# Designing a minibinder against a MaoC family dehydratase

The target is a MaoC family dehydratase from a Chloroflexota bacterium. The site considered here spans β-strands and adjoining loops, with a mixture of hydrophobic and charged side chains.

Target sequence: MPVPKVGQYAERSMMITPDHLEAFARLSGDRNPAHFDDSFARGIGFDGRIAHGAVTASLLSAVLGMDLPGPGSIFLEQRIRFTKPVYPGDRITARLAVAKVREDKPIVTLSAVVTKADGTRVAEGELVVLVREPATA

Starting binder, a helical design of 77 residues: SIEEDRREIRELEEIKAPLEPISEVLFDLVYDADQAGDEESFKALMAMAFVVGNALQAVETRLDFVRARLERRLANQ

The target's strands contribute I74 through R81, I107, V128 and L130 to the site, and its loops add R102, K105, P106 and R132. All structures and binding effects described here are computed rather than measured.

Each variant is made from the best design so far, called the reference, and compared with it. The first reference is the starting binder, which has no reliable predicted position on the target.

## 1. E24I+F27N

After E24I+F27N, does the binder hold the target more or less tightly? Less tightly, the prediction suggests.

Both substitutions lie in binder helix 1, where one removes a negative charge and the other trades an aromatic ring for a small amide. Neither design can be placed reliably, so contacts cannot explain the decline. The starting binder remains the reference.

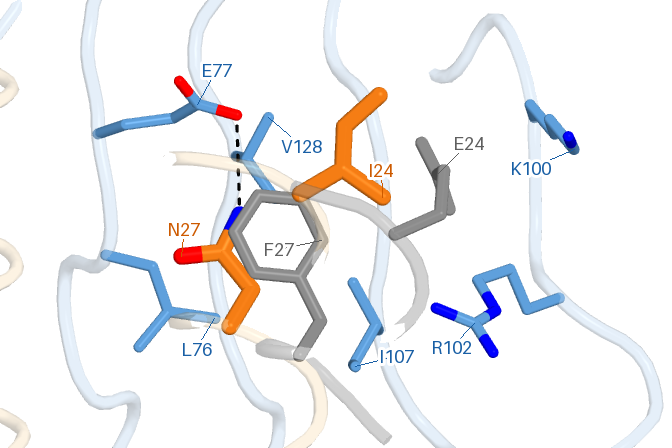
Binder substitutions E24I+F27N are shown with target L76, E77, I107 and V128, with old side chains gray, new ones orange and target residues blue. Dashes in these pictures mark polar contacts in a single prediction; the discussion ignores those that don't recur across predictions.

## 2. F27W+M46L

Does F27W+M46L lose or gain affinity relative to the reference? It gains predicted affinity.

A well-defined complex now emerges. Binder W27 in helix 1 rests against target L76, E77, I107 and V128, while binder L46 in helix 2 meets target I74. The broad indole plausibly covers this largely hydrophobic patch better than phenylalanine, although either substitution could contribute to the gain. Both are carried forward.

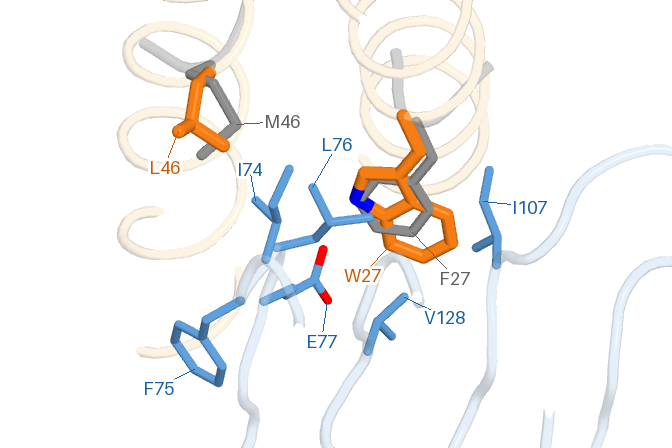
Binder substitutions F27W+M46L appear with target I74, F75, L76, E77, I107 and V128.

## 3. W27L

Does W27L make the association less stable? Yes, the modelled association becomes far less stable.

With leucine replacing the ring that covers target L76, E77, I107 and V128, the binder no longer has a dependable placement. Hydrophobicity alone seems insufficient here, and tryptophan's large, flat surface probably matters. The reference keeps W27.

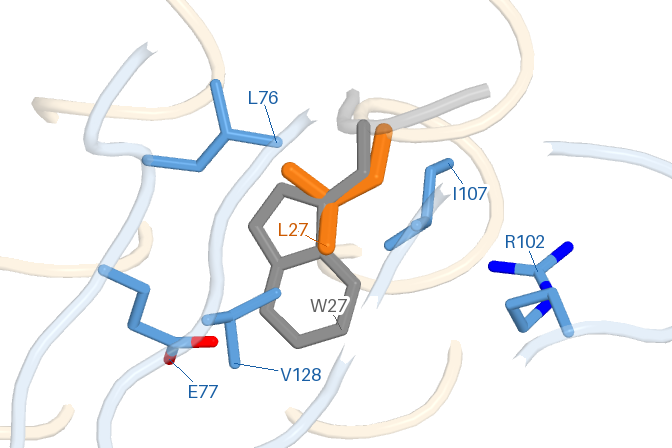
Binder substitution W27L appears with target L76, E77, R102, I107 and V128.

## 4. F42L

Does F42L outperform the reference at binding? No, they are predicted to perform alike.

Binder F42 in helix 2 leans on target I74, whereas leucine makes no lasting contact. Binder F50 also loses its packing against target L76. These contacts appear dispensable in this setting, but without a gain the reference keeps F42.

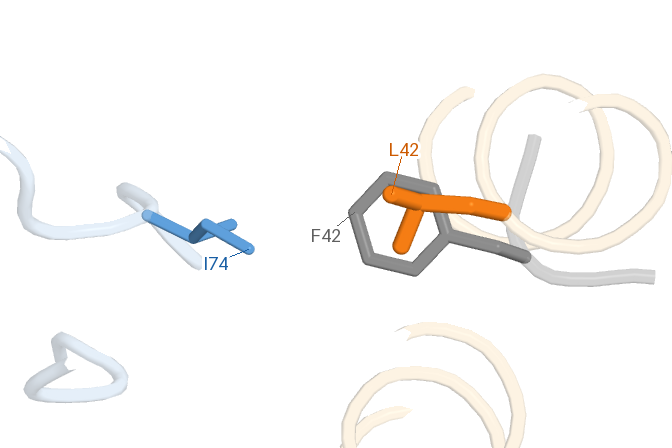
Binder substitution F42L is shown with target I74.

## 5. S23K

Is S23K bad news for binding? No, the predicted effect is neutral.

In binder helix 1, serine's hydrogen bond to target E77 gives way to a salt bridge and packing, and binder D28 gains contact with target K105. Binder K16 no longer sits near the like-charged target R79, but binder E20 loses its salt bridge to R79 and binder L46 leaves target I74. The gains and losses may cancel. S23 stays.

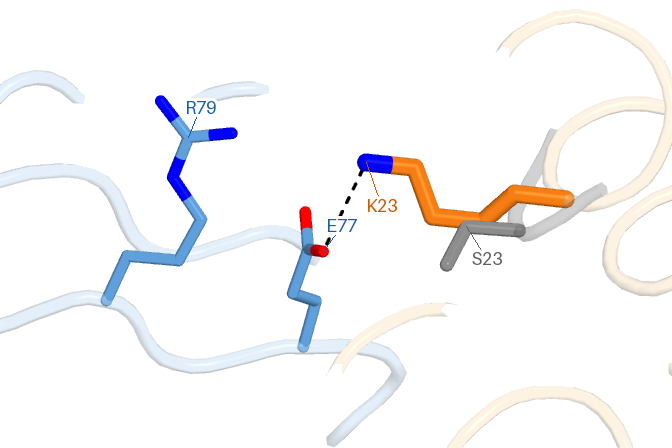
Binder substitution S23K is shown with target E77 and R79.

## 6. E13Q+W27F

After E13Q+W27F, is binding tighter or weaker? Weaker, according to the prediction.

Binder E13 in helix 1 has no persistent target contact, while W27 covers the patch around target L76. The variant's position on the target becomes uncertain. Given the W27L result, the smaller ring is the likelier cause, though E13Q is not tested alone. Neither substitution is kept.

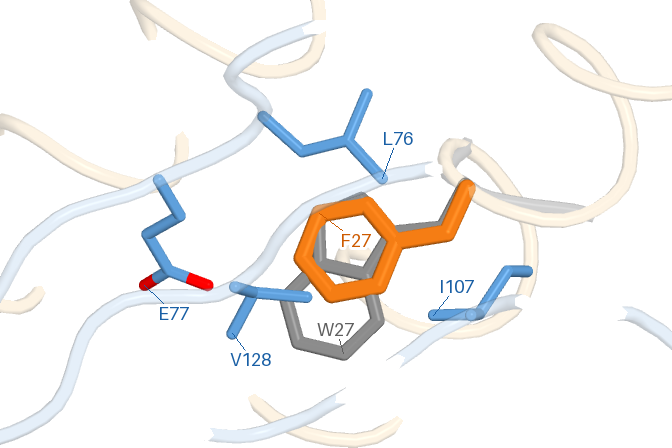
Binder substitution W27F appears with target L76, E77, I107 and V128.

## 7. F50H

Can you tell whether F50H loses or gains affinity? It makes a large gain in predicted affinity.

Binder F50 in helix 2 lies against target F75 and L76. Histidine preserves that packing and adds a hydrogen bond to the F75 backbone. An exposed strand can offer backbone groups that phenylalanine's ring cannot pair with, which probably explains the advantage of a ring containing nitrogen. H50 enters the reference.

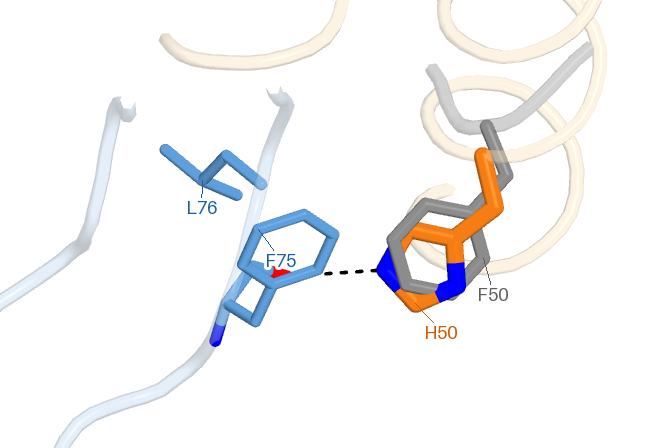
Binder substitution F50H is shown with target F75 and L76.

## 8. L46K+G53S

Does L46K+G53S destabilize the complex? Yes, its computed stability falls sharply.

In the reference, helix 2 sets binder L46 against target I74, and binder G53 just grazes target E77 and Q78. The variant cannot be positioned with confidence. Lysine may put a charge against a hydrophobic surface, and serine may crowd a close approach to the strand, but their effects cannot be separated. The reference is unchanged.

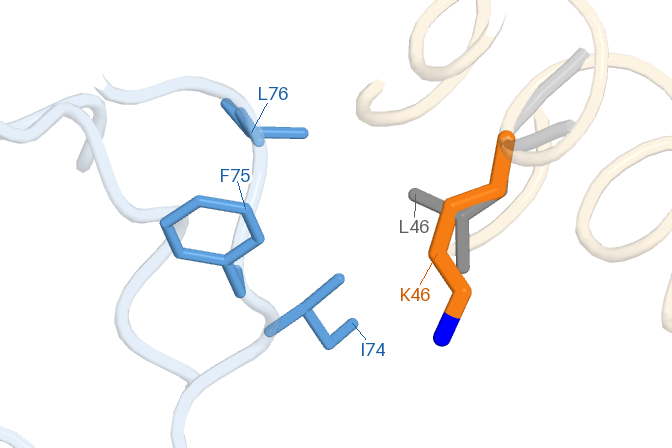
Binder substitution L46K is shown with target I74, F75 and L76, with the variant overlaid on the earlier design's pose.

## 9. E20Q+F42M

Does E20Q+F42M bind better than the reference? No, it is predicted to underperform.

At binder position 20 in helix 1, the salt bridge to target R79 becomes a hydrogen bond. Binder M42 gives up target I74 and only brushes R132. Packing also disappears between binder H50 and target L76, and between binder Q57 and target R79.

The lost charge pairing may contribute, but S23K loses the same bridge without a net penalty, so the cause remains open. Neither substitution is kept.

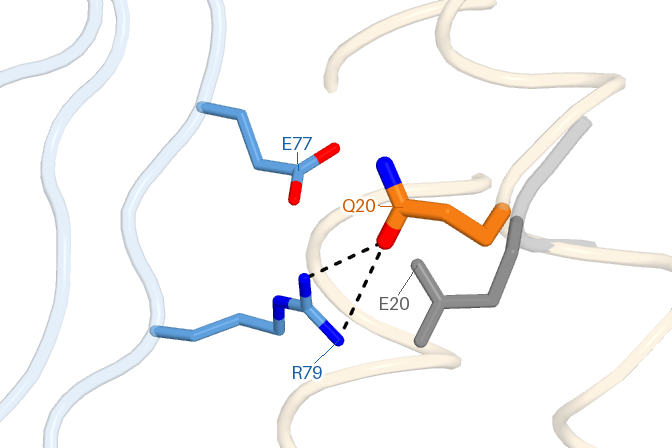
Binder substitution E20Q appears with target E77 and R79.

## 10. G53A+Q57R

Does G53A+Q57R spell trouble for binding? Yes, predicted binding suffers.

Binder A53 makes fuller contact with target E77 than glycine does. Further along helix 2, however, Q57 lies against target R79 and hydrogen-bonds to the I80 backbone, while its arginine replacement merely skims target Q78. Losing that bond and bringing positive charge near R79 could outweigh the added packing, though alanine may carry its own cost. The reference stands.

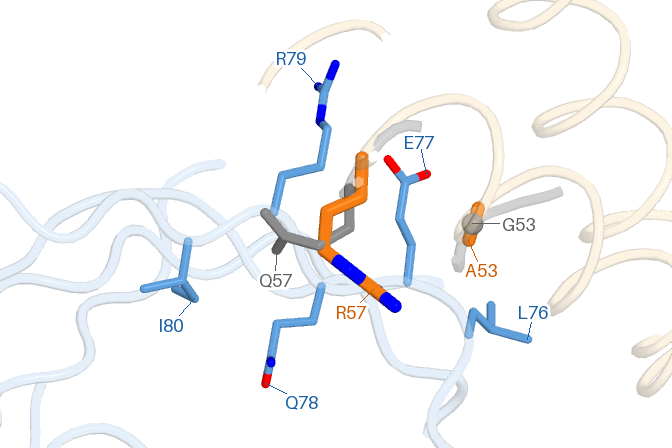
Binder substitutions G53A+Q57R appear with target L76 through I80.

## 11. Q57N+V59A

With Q57N+V59A, does the binder grip more or less firmly? Less firmly, as modelled.

Binder N57 keeps the hydrogen bond to the target I80 backbone but loses the packing against R79, perhaps because asparagine is a methylene shorter. Binder position 59 in helix 2 makes no regular target contact as valine or alanine. The contacts point toward position 57 without isolating it, and neither substitution is adopted here.

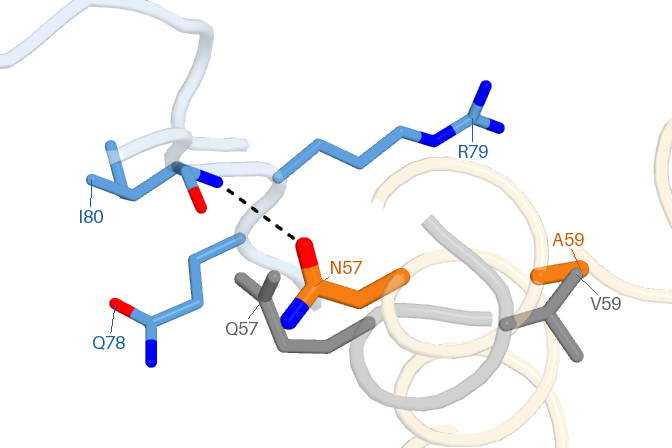
Binder substitutions Q57N+V59A are shown with target Q78, R79 and I80.

## 12. F42D+D64Q

Would you expect F42D+D64Q to lose or gain affinity? It loses a great deal of predicted affinity.

Binder D42 lacks phenylalanine's contact with target I74. At binder position 64 in helix 2, packing and a salt bridge with target R81 are exchanged for a hydrogen bond to the target F82 backbone. Binder D60's precursor, E60, also loses its bridge to target R79.

Since F42L tolerates losing the I74 contact, disrupted charge pairing is a plausible cause, although the new charge at position 42 could also hurt. Both substitutions are dropped.

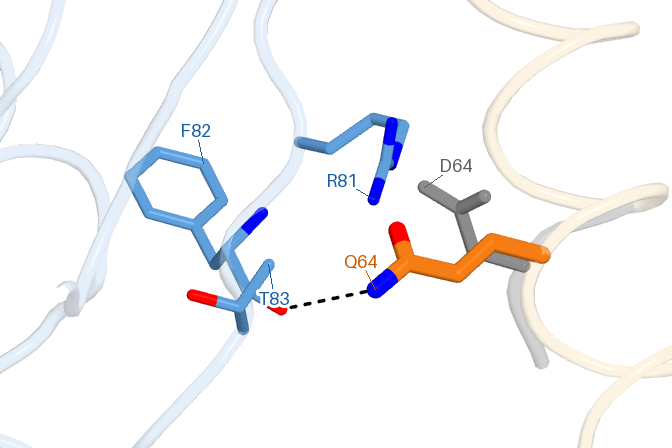
Binder substitution D64Q appears with target R81, F82 and T83.

## 13. E60D

Does E60D make the association less stable? No, it is predicted to become more stable.

Either acid at this position in binder helix 2 forms a salt bridge with target R79, so the contacts alone do not explain the gain. The shorter aspartate may give up less flexibility when it pairs. D60 joins the reference.

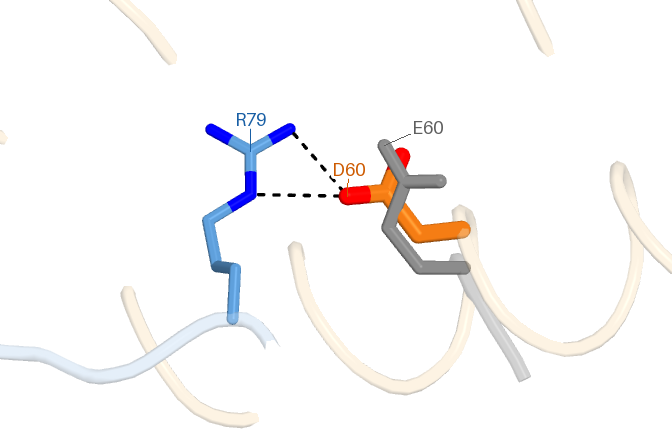
Binder substitution E60D is shown with target R79.

## 14. Q57N

Does Q57N alone outperform the reference? No, its computed binding is far worse.

Glutamine's packing against target R79 and its hydrogen bond to the I80 backbone both vanish, leaving only glancing contact with target Q78, R79 and I80. This variant isolates the substitution and suggests that glutamine's extra reach matters. Q57 stays.

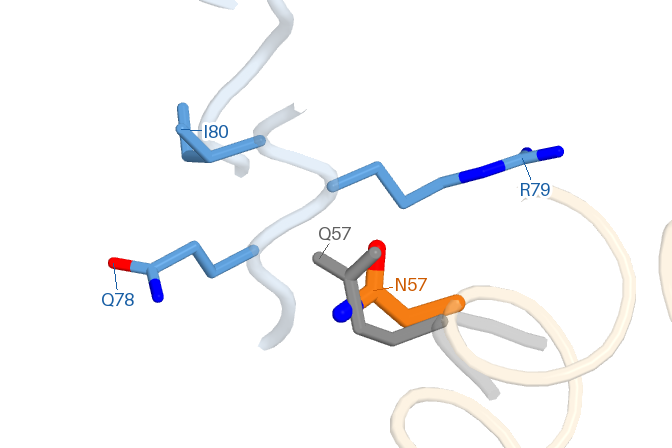
Binder substitution Q57N appears with target Q78, R79 and I80.

## 15. V25T+V59A

Is V25T+V59A bad news for binding? No, it is good news: predicted binding rises.

Binder positions 25 in helix 1 and 59 in helix 2 have no sustained target contact before or after, so the interface offers no direct explanation. An effect on the binder's own helices is possible, but neither substitution can be credited alone. Both are carried forward.

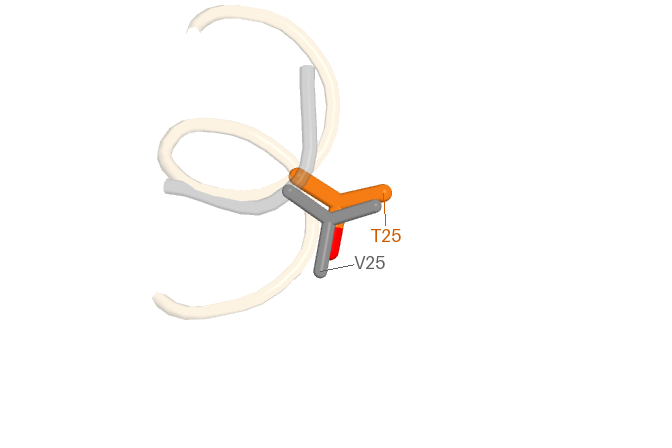
Binder substitution V25T is shown, with no target residue close enough to be drawn.

## 16. K16E+S23H

After K16E+S23H, is the target held more or less tightly? Less tightly, by prediction.

In binder helix 1, K16E turns a like-charge encounter with target R79 into a salt bridge. However, binder H23 rests on target E77 without serine's hydrogen bond, and binder H50 loses its packing against target L76. Serine and lysine at position 23 both offer E77 a polar interaction, so its absence may matter, though K16E could share the responsibility. The reference is retained.

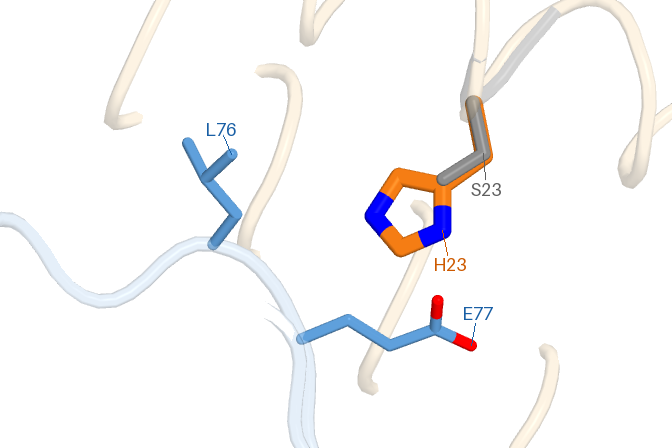
Binder substitution S23H appears with target L76 and E77.

## 17. Q57N

Does Q57N lose or gain affinity now that the reference carries V25T+V59A? It loses predicted affinity.

Here binder N57 keeps both the packing against target R79 and the hydrogen bond to the I80 backbone, so the contacts do not account for the loss. The shorter side chain may make them with poorer geometry. The reference keeps Q57.

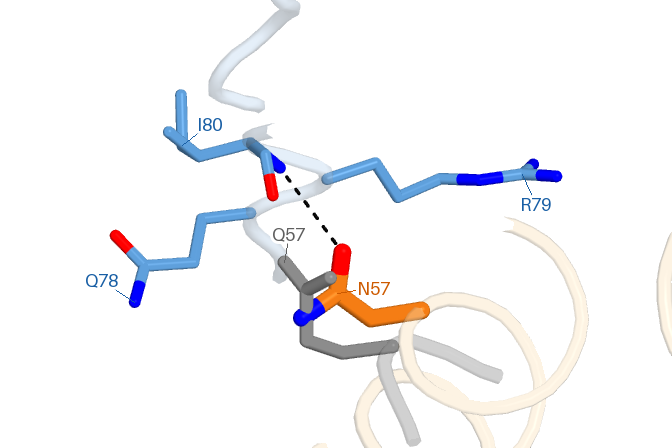
Binder substitution Q57N is shown with target Q78, R79 and I80.

## The final design and what the target favors

The best design is variant 15, which carries V25T+F27W+M46L+F50H+V59A+E60D. It has a confidently modelled interface and is predicted to bind far better than the starting binder.

Final sequence: SIEEDRREIRELEEIKAPLEPISETLWDLVYDADQAGDEESFKALLAMAHVVGNALQAADTRLDFVRARLERRLANQ

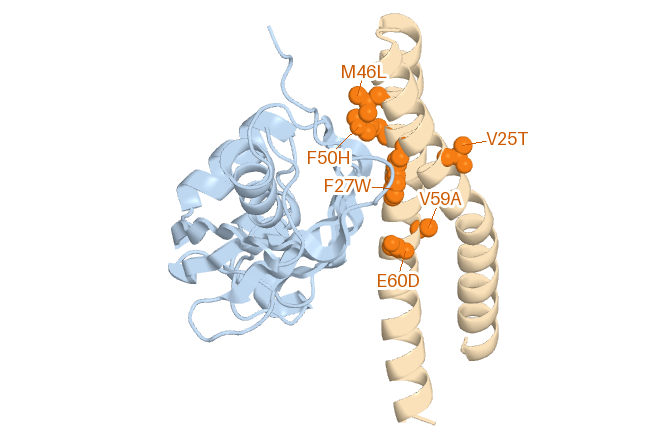
The whole final complex is shown with the target pale blue, the binder pale orange and side chains that differ from the start as orange spheres.

The predictions favor a large aromatic anchor, binder W27, over target L76, E77, I107 and V128. Around it, binder V30 meets target L76, and binder Y31 lies against target K105, P106 and L130. Binder F42 and L46 cover target I74, although position 42 tolerates leucine.

They also favor side chains that combine packing with a hydrogen bond to the target's strand backbone: binder H50 at target F75, and binder Q57 at target R79 and I80.

Acidic binder residues complement the target's basic ones. E20 and D60 pair with R79, D64 with R81, D28 with R102 and K105, D32 with K105, and D34 with R132. Aspartate is preferred to glutamate at binder position 60, while serine or lysine at position 23 suits target E77.

The clearest changes to avoid are shrinking binder W27 and shortening Q57. Paired substitutions also suggest caution about adding charge at positions 42, 46 or 57, enlarging G53, and neutralizing E20 or D64. A new salt bridge does not guarantee better predicted binding, and positions without steady target contacts can still influence it.